Interviewer: How does a small protein grip a surface where exposed hydrophobic side chains lie among lysines and arginines? That is the problem at this site on archaeal large ribosomal subunit protein uL24.

The target sequence is: MKSKKPKKQRKSQAKKPLHQRKRLVSAHLSKELMESLKRRSIPVRKGDSVKIMRGSFKGKSGKVVKVDLRKASVYIEKITRKKTDGSEVLVPINASNLLVTALDKSDERRLKGTR

The starting minibinder is: RRVRLRLRDESGKVVERSVPFEALKKGRLMSGLWDIYMEASEEMEDFTFRVLDRLYDEARAKAKEMLERGESSASITVPLPDGDEFVTLRIEIQ

Predicted structure:
């Protein structure tokens, strides 16, 4: 399983049985959160508030609706595109382009092991 | 005293910030580097959080070296994604 990705790896991305390590999709923390939590990034979860730092939706913010661990993508409330039939679909956003501005605090265990 | 942090890309774009000398002494340069990142990333599309984090790590190490050696300035060069271009951070004690 190697390297790289969008154009050459349709099947190989689906075939990662030898690397069954837990996958996390992490995004960078805001300045305030970095100082408070003493870390630079955190695995993103549904309910987190994020700001998009790059791409067509740069500058927009919203709450995370879904995280796709296989594609390392995040879906954000109201960040959609229209299909040709008029329906709207959420746009996957790469987590490397996101800034976490607020954490969902419904699960206090998410910070364990942050030592 | 103050410390100037000056970031330059290969096109000659410059973003700079000033921080207290105490920040250099304590290795707490992220505040200044964050402000540089927020301004620079509007025009330097390849200036990602990964580049910011590497600059911070290298700047912290360089700050320690500067203090140990009595140096008033130093530079750090970090590659942008894909490695063909670079950014340079100059640290200068005023």
């Amino acid at each position: 399983m190697k390297s790289k990705k969008p154009k050459k790896q349709r099947k190989s991305q689906a075939k990662k049985p030898l690397h069954q390590r837990k996958r996390l999709v992490s995004a960078h923390l805001s300045k305030e959160l970095m100082e408070s939590l003493k870390r630079r990034s955190i695995p993103v979860r549904k309910g987190d508030s994020v700001k998009i730092m790059r791409g067509s939706f740069k500058g927009k913010s919203g709450k995370v609706v879904k995280v796709d661990l296989r594609k390392a993508s995040v879906y954000i409330e109201k960040i959609t595109r229209k299909k040709t039939d008029g329906s709207e679909v959420l746009v996957p956003i790469n987590a490397s382009n996101l800034l976490v501005t607020a954490l969902d605090k419904s699960d206090e265990r998410r910070l364990k092991g942050t030592r | 005293r103050r410390v100037r942090l000056r970031l330059r890309d290969e096109s000659g774009k410059v973003v700079e910030r000033s921080v207290p000398f105490e920040a250099l002494k304590k290795g707490r340069l992220m505040s200044g580097l964050w402000d540089i990142y927020m301004e620079a990333s509007e025009e330097m599309e390849d200036f990602t959080f990964r580049v910011l984090d590497r600059l911070y790590d290298e700047a912290r190490a360089k700050a320690k070296e500067m203090l140990e050696r009595g140096e008033s300035s130093a530079s750090i060069t970090v590659p942008l994604p894909d490695g063909d271009e670079f950014v340079t951070l100059r640290i200068e004690i005023q």

Designer: It has to cover the greasy parts while accommodating the charges. Its second and third helices, and the loop between them, face the target's nonpolar M34, M53 and L99 and its basic K31, R40 and R54. All structures and outcomes here are computed predictions, untested by experiment.

Interviewer: What does F49M, in helix 3, do?

Designer: It ranks far worse. The binder's F49 rests against target H28, M53 and L99, and with methionine the binder has no reliable placement. A flexible chain probably cannot replace the broad, flat ring.

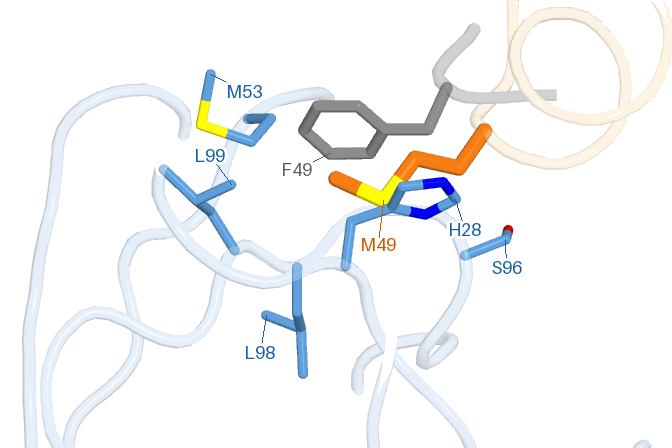
F49M near target H28, M53 and L99, with the old side chain gray, the new one orange and target residues blue. Each close-up shows one of several predicted models, with close polar atoms joined by dashes; a bond that most other predictions lack is treated as absent in the text.

Interviewer: And F49H, which keeps a ring?

Designer: It is predicted to weaken binding greatly. The docking is again uncertain, and histidine may be too small and polar for the target's M53 and L99.

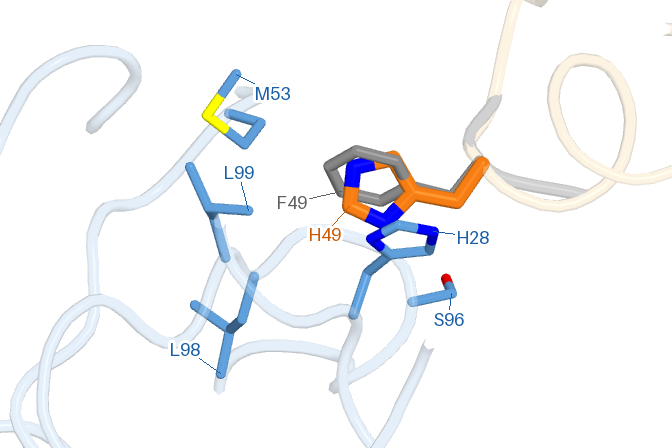
F49H laid onto the baseline pose, beside target H28, M53 and L99.

Interviewer: What about F47D, in the loop?

Designer: This variant ranks worse. F47 has a backbone hydrogen bond with target R54, while aspartate leaves the pose unresolved. A backbone bond needs no particular side chain, so the effect may come through the loop's shape.

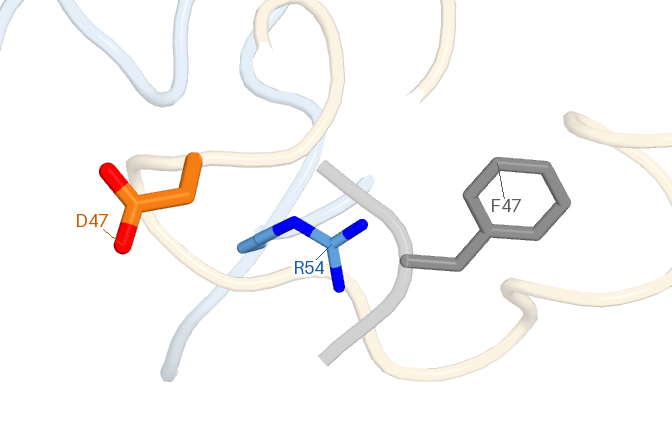
F47D overlaid on the baseline pose, with target R54.

Interviewer: How does Y56G, in helix 3, fare?

Designer: It ranks better and becomes the baseline. Tyrosine lies against target R40, whereas glycine hardly reaches it. The contacts do not explain the gain, especially as glycine usually suits helices poorly.

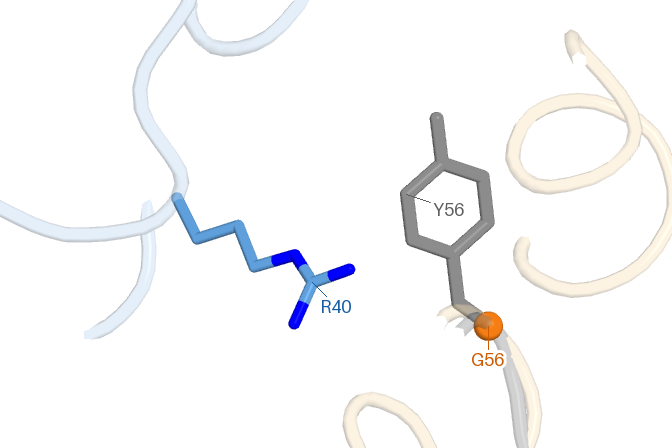
Y56G beside target R40, with the old binder laid onto the new pose.

Interviewer: What happens with D35T, in helix 2?

Designer: The mutation is predicted to destabilize the complex severely. The binder's D35 forms a salt bridge with target K31, and with threonine no dependable arrangement emerges. Losing the charge is a likely cause, though threonine is also a poor helix former.

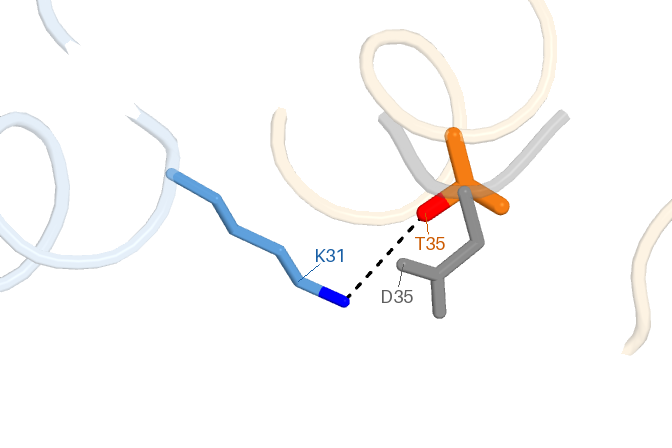
D35T with target K31.

Interviewer: And E45S, in the loop?

Designer: It is far inferior by the score. E45 shares a backbone hydrogen bond with target R54, and the serine variant cannot be placed with confidence. Glutamate's charge and reach may matter beside that arginine.

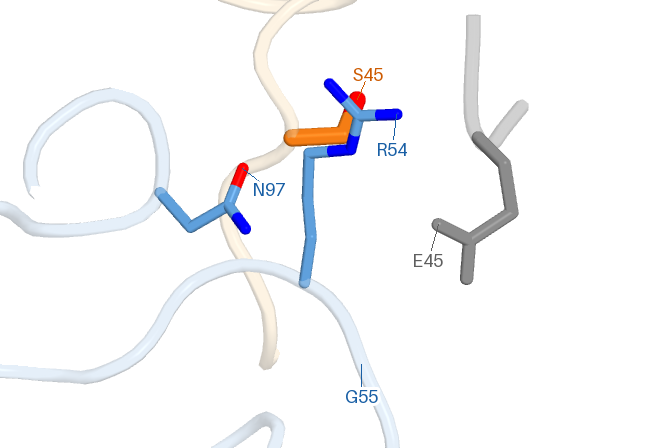
E45S superimposed on the baseline pose, near target R54, G55 and N97.

Interviewer: F49Y adds just a hydroxyl. What follows?

Designer: Binding is predicted to be greatly impaired. The fit against target H28, M53 and L99 gives way to an uncertain pose. Perhaps the hydroxyl finds neither room nor a hydrogen-bond partner there.

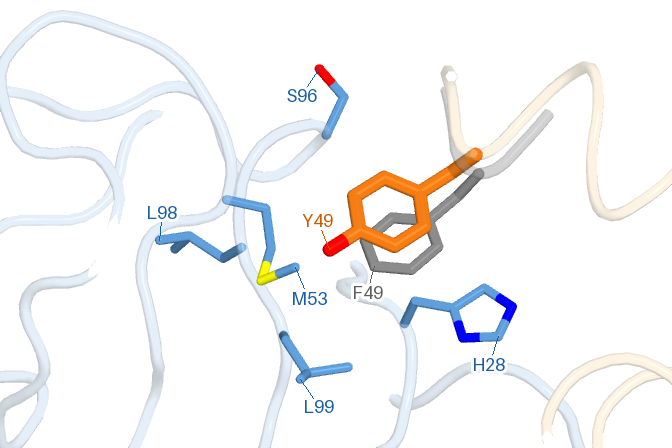
F49Y laid onto the baseline pose, among target H28, M53 and L99.

Interviewer: What does D9S, in the first strand, do?

Designer: It is superior by the score and joins Y56G in the baseline. Neither residue keeps any lasting contact with the target. Elsewhere, the binder's Y37 now settles against target M53, so the benefit may be indirect, by a route the contacts do not reveal.

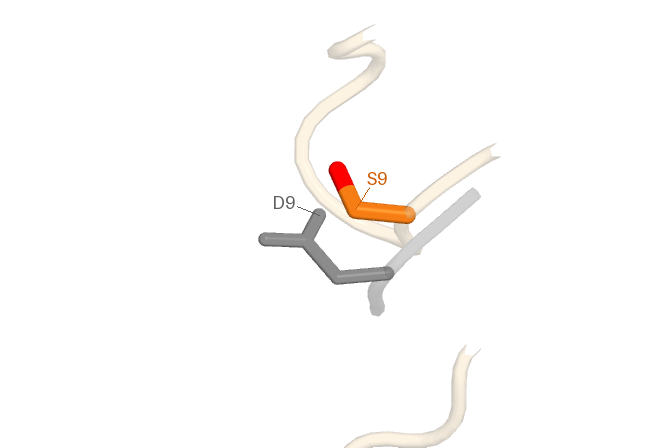
D9S, with no target residue close enough to be drawn.

Interviewer: And G56Y, restoring the tyrosine?

Designer: That ranks worse, so glycine stays. Tyrosine regains its packing on target R40, but binder S31 loses a hydrogen bond to target E35, and binder D35 stops leaning on target K31. A like-charge approach between binder R28 and target K38 also disappears. Both directions of the swap favor glycine, suggesting that bulk here shifts how helix 2 sits.

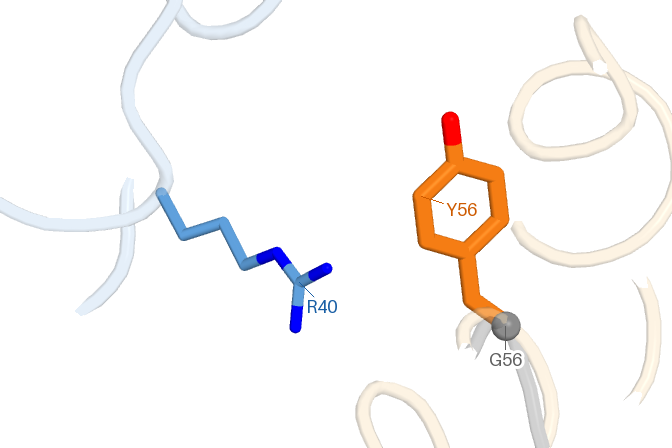
G56Y beside target R40, with the old binder laid onto the new pose.

Interviewer: How about M38L, in helix 2?

Designer: It is predicted to weaken binding. In the baseline, M38 reaches both M53 and L99 of the target, while leucine only grazes M53. The shorter, branched side chain seems unable to span that patch.

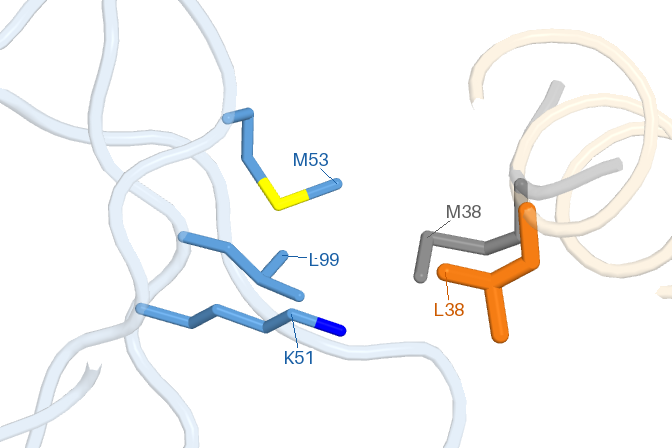
M38L near target K51, M53 and L99.

Interviewer: And M30V, in the same helix?

Designer: This one ranks far worse. The binder's M30 lies against target M34 and R40, but valine holds no steady contact, and binder Y37 also loses its packing on target M53. Valine is probably too short.

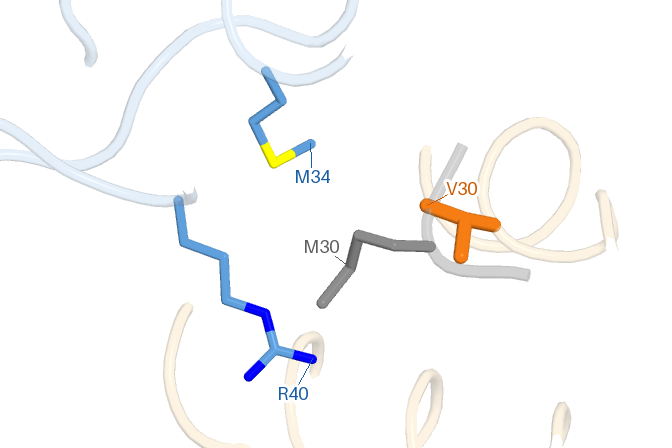
M30V with target M34 and R40.

Interviewer: What does a charge do, as in F49R?

Designer: It is predicted to destabilize the complex greatly. No trustworthy pose replaces phenylalanine's fit against target H28, M53 and L99. Arginine would bring a positive charge to a largely nonpolar spot on an already basic surface, which is plausibly costly.

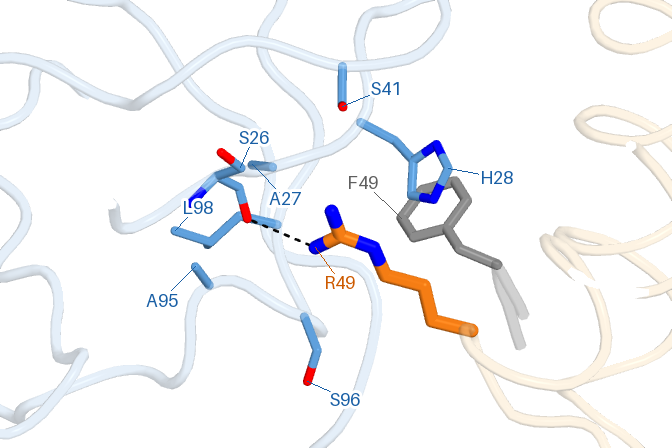
F49R near target A27, H28, S96 and L98.

Interviewer: How does E45Y fare?

Designer: It ranks far worse. In this baseline, E45 has a salt bridge to target K58 as well as its backbone hydrogen bond with R54. Tyrosine cannot form that bridge, which may be why the binder's position becomes uncertain.

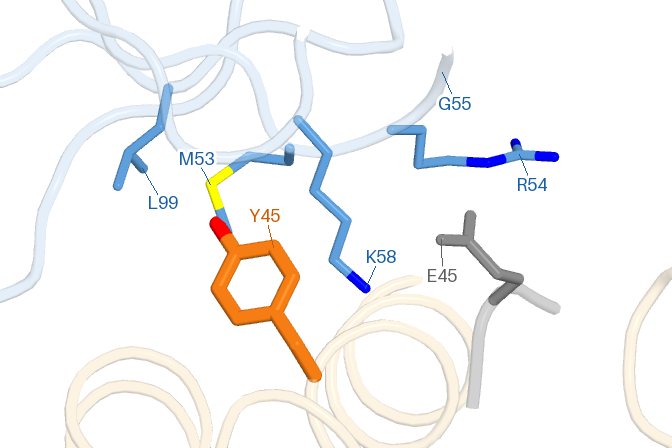
E45Y overlaid on the baseline pose, near target M53, R54 and K58.

Interviewer: And E45Q, with nearly the shape of glutamate?

Designer: It too is far inferior by the score, with no settled docking. Glutamine keeps the length and can hydrogen bond, but is neutral. Together with serine and tyrosine, it points to a need for negative charge near target R54 and K58.

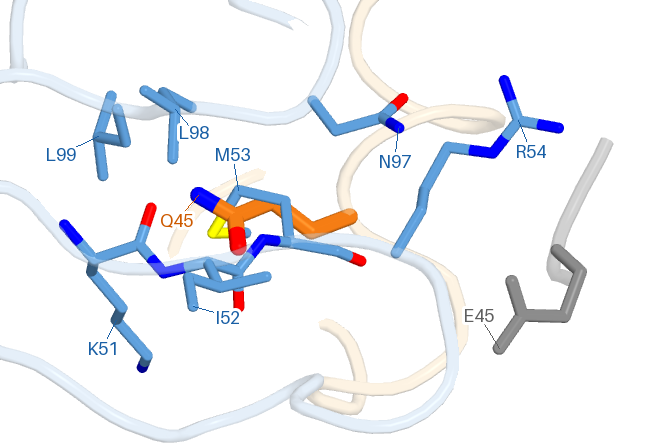
E45Q laid onto the baseline pose, near target K51, M53 and R54.

Interviewer: What about W34F, in helix 2?

Designer: It is predicted to improve binding greatly and enters the baseline. Phenylalanine gives up tryptophan's hydrogen bond to the backbone of target L29 but keeps the packing against target S30, K31, M34 and L99. Binder D53 also gains packing on target R40. The smaller ring may let the helices seat more comfortably.

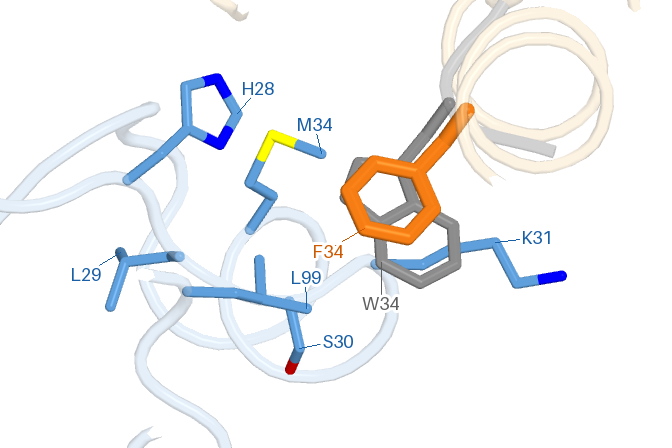
W34F among target L29, S30, K31, M34 and L99.

Interviewer: And M30W?

Designer: That variant ranks far worse. Tryptophan keeps methionine's contacts with target M34 and R40 and adds H28, so the contacts alone do not explain it. Taken with valine, it suggests that this position needs reach without rigid bulk.

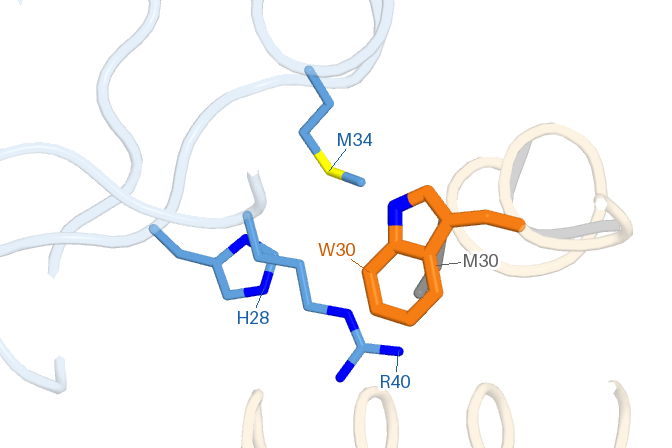
M30W near target H28, M34 and R40.

Interviewer: Which design is best overall?

Designer: The one carrying D9S, W34F and Y56G. It ranks far better than the start, and its interface is confidently predicted.

Its sequence is: RRVRLRLRSESGKVVERSVPFEALKKGRLMSGLFDIYMEASEEMEDFTFRVLDRLGDEARAKAKEMLERGESSASITVPLPDGDEFVTLRIEIQ

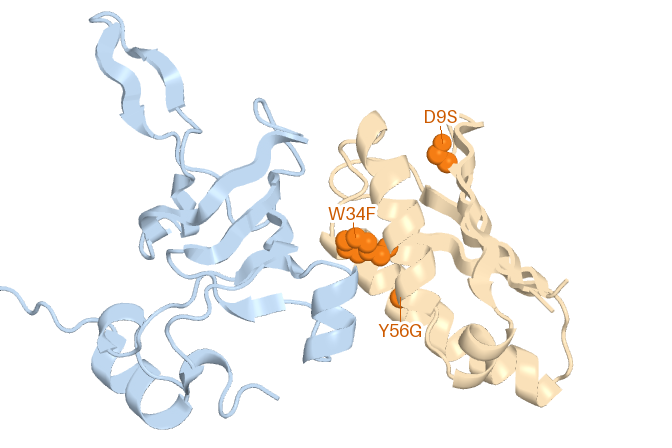
The final complex, with the target pale blue, the binder pale orange and side chains that differ from the start as orange spheres.

Interviewer: So what does this target want from a binder?

Designer: The predictions favor a closely fitted nonpolar center. On the binder, that means phenylalanine at 49 against target H28, M53 and L99, phenylalanine over tryptophan at 34, and long, flexible methionines at 30 and 38.

Around it, they favor acidic residues facing the target's bases: binder D35 with K31, and binder E45 with R54 and K58. Binder D53 and D57 pair with target R40, though no mutation tests them. Glycine ranks above tyrosine at binder position 56, and serine above aspartate at 9.

They disfavor neutralizing D35 or E45, putting aspartate at 47, swapping the methionines for branched or bulky residues, and replacing F49, even with something as similar as tyrosine.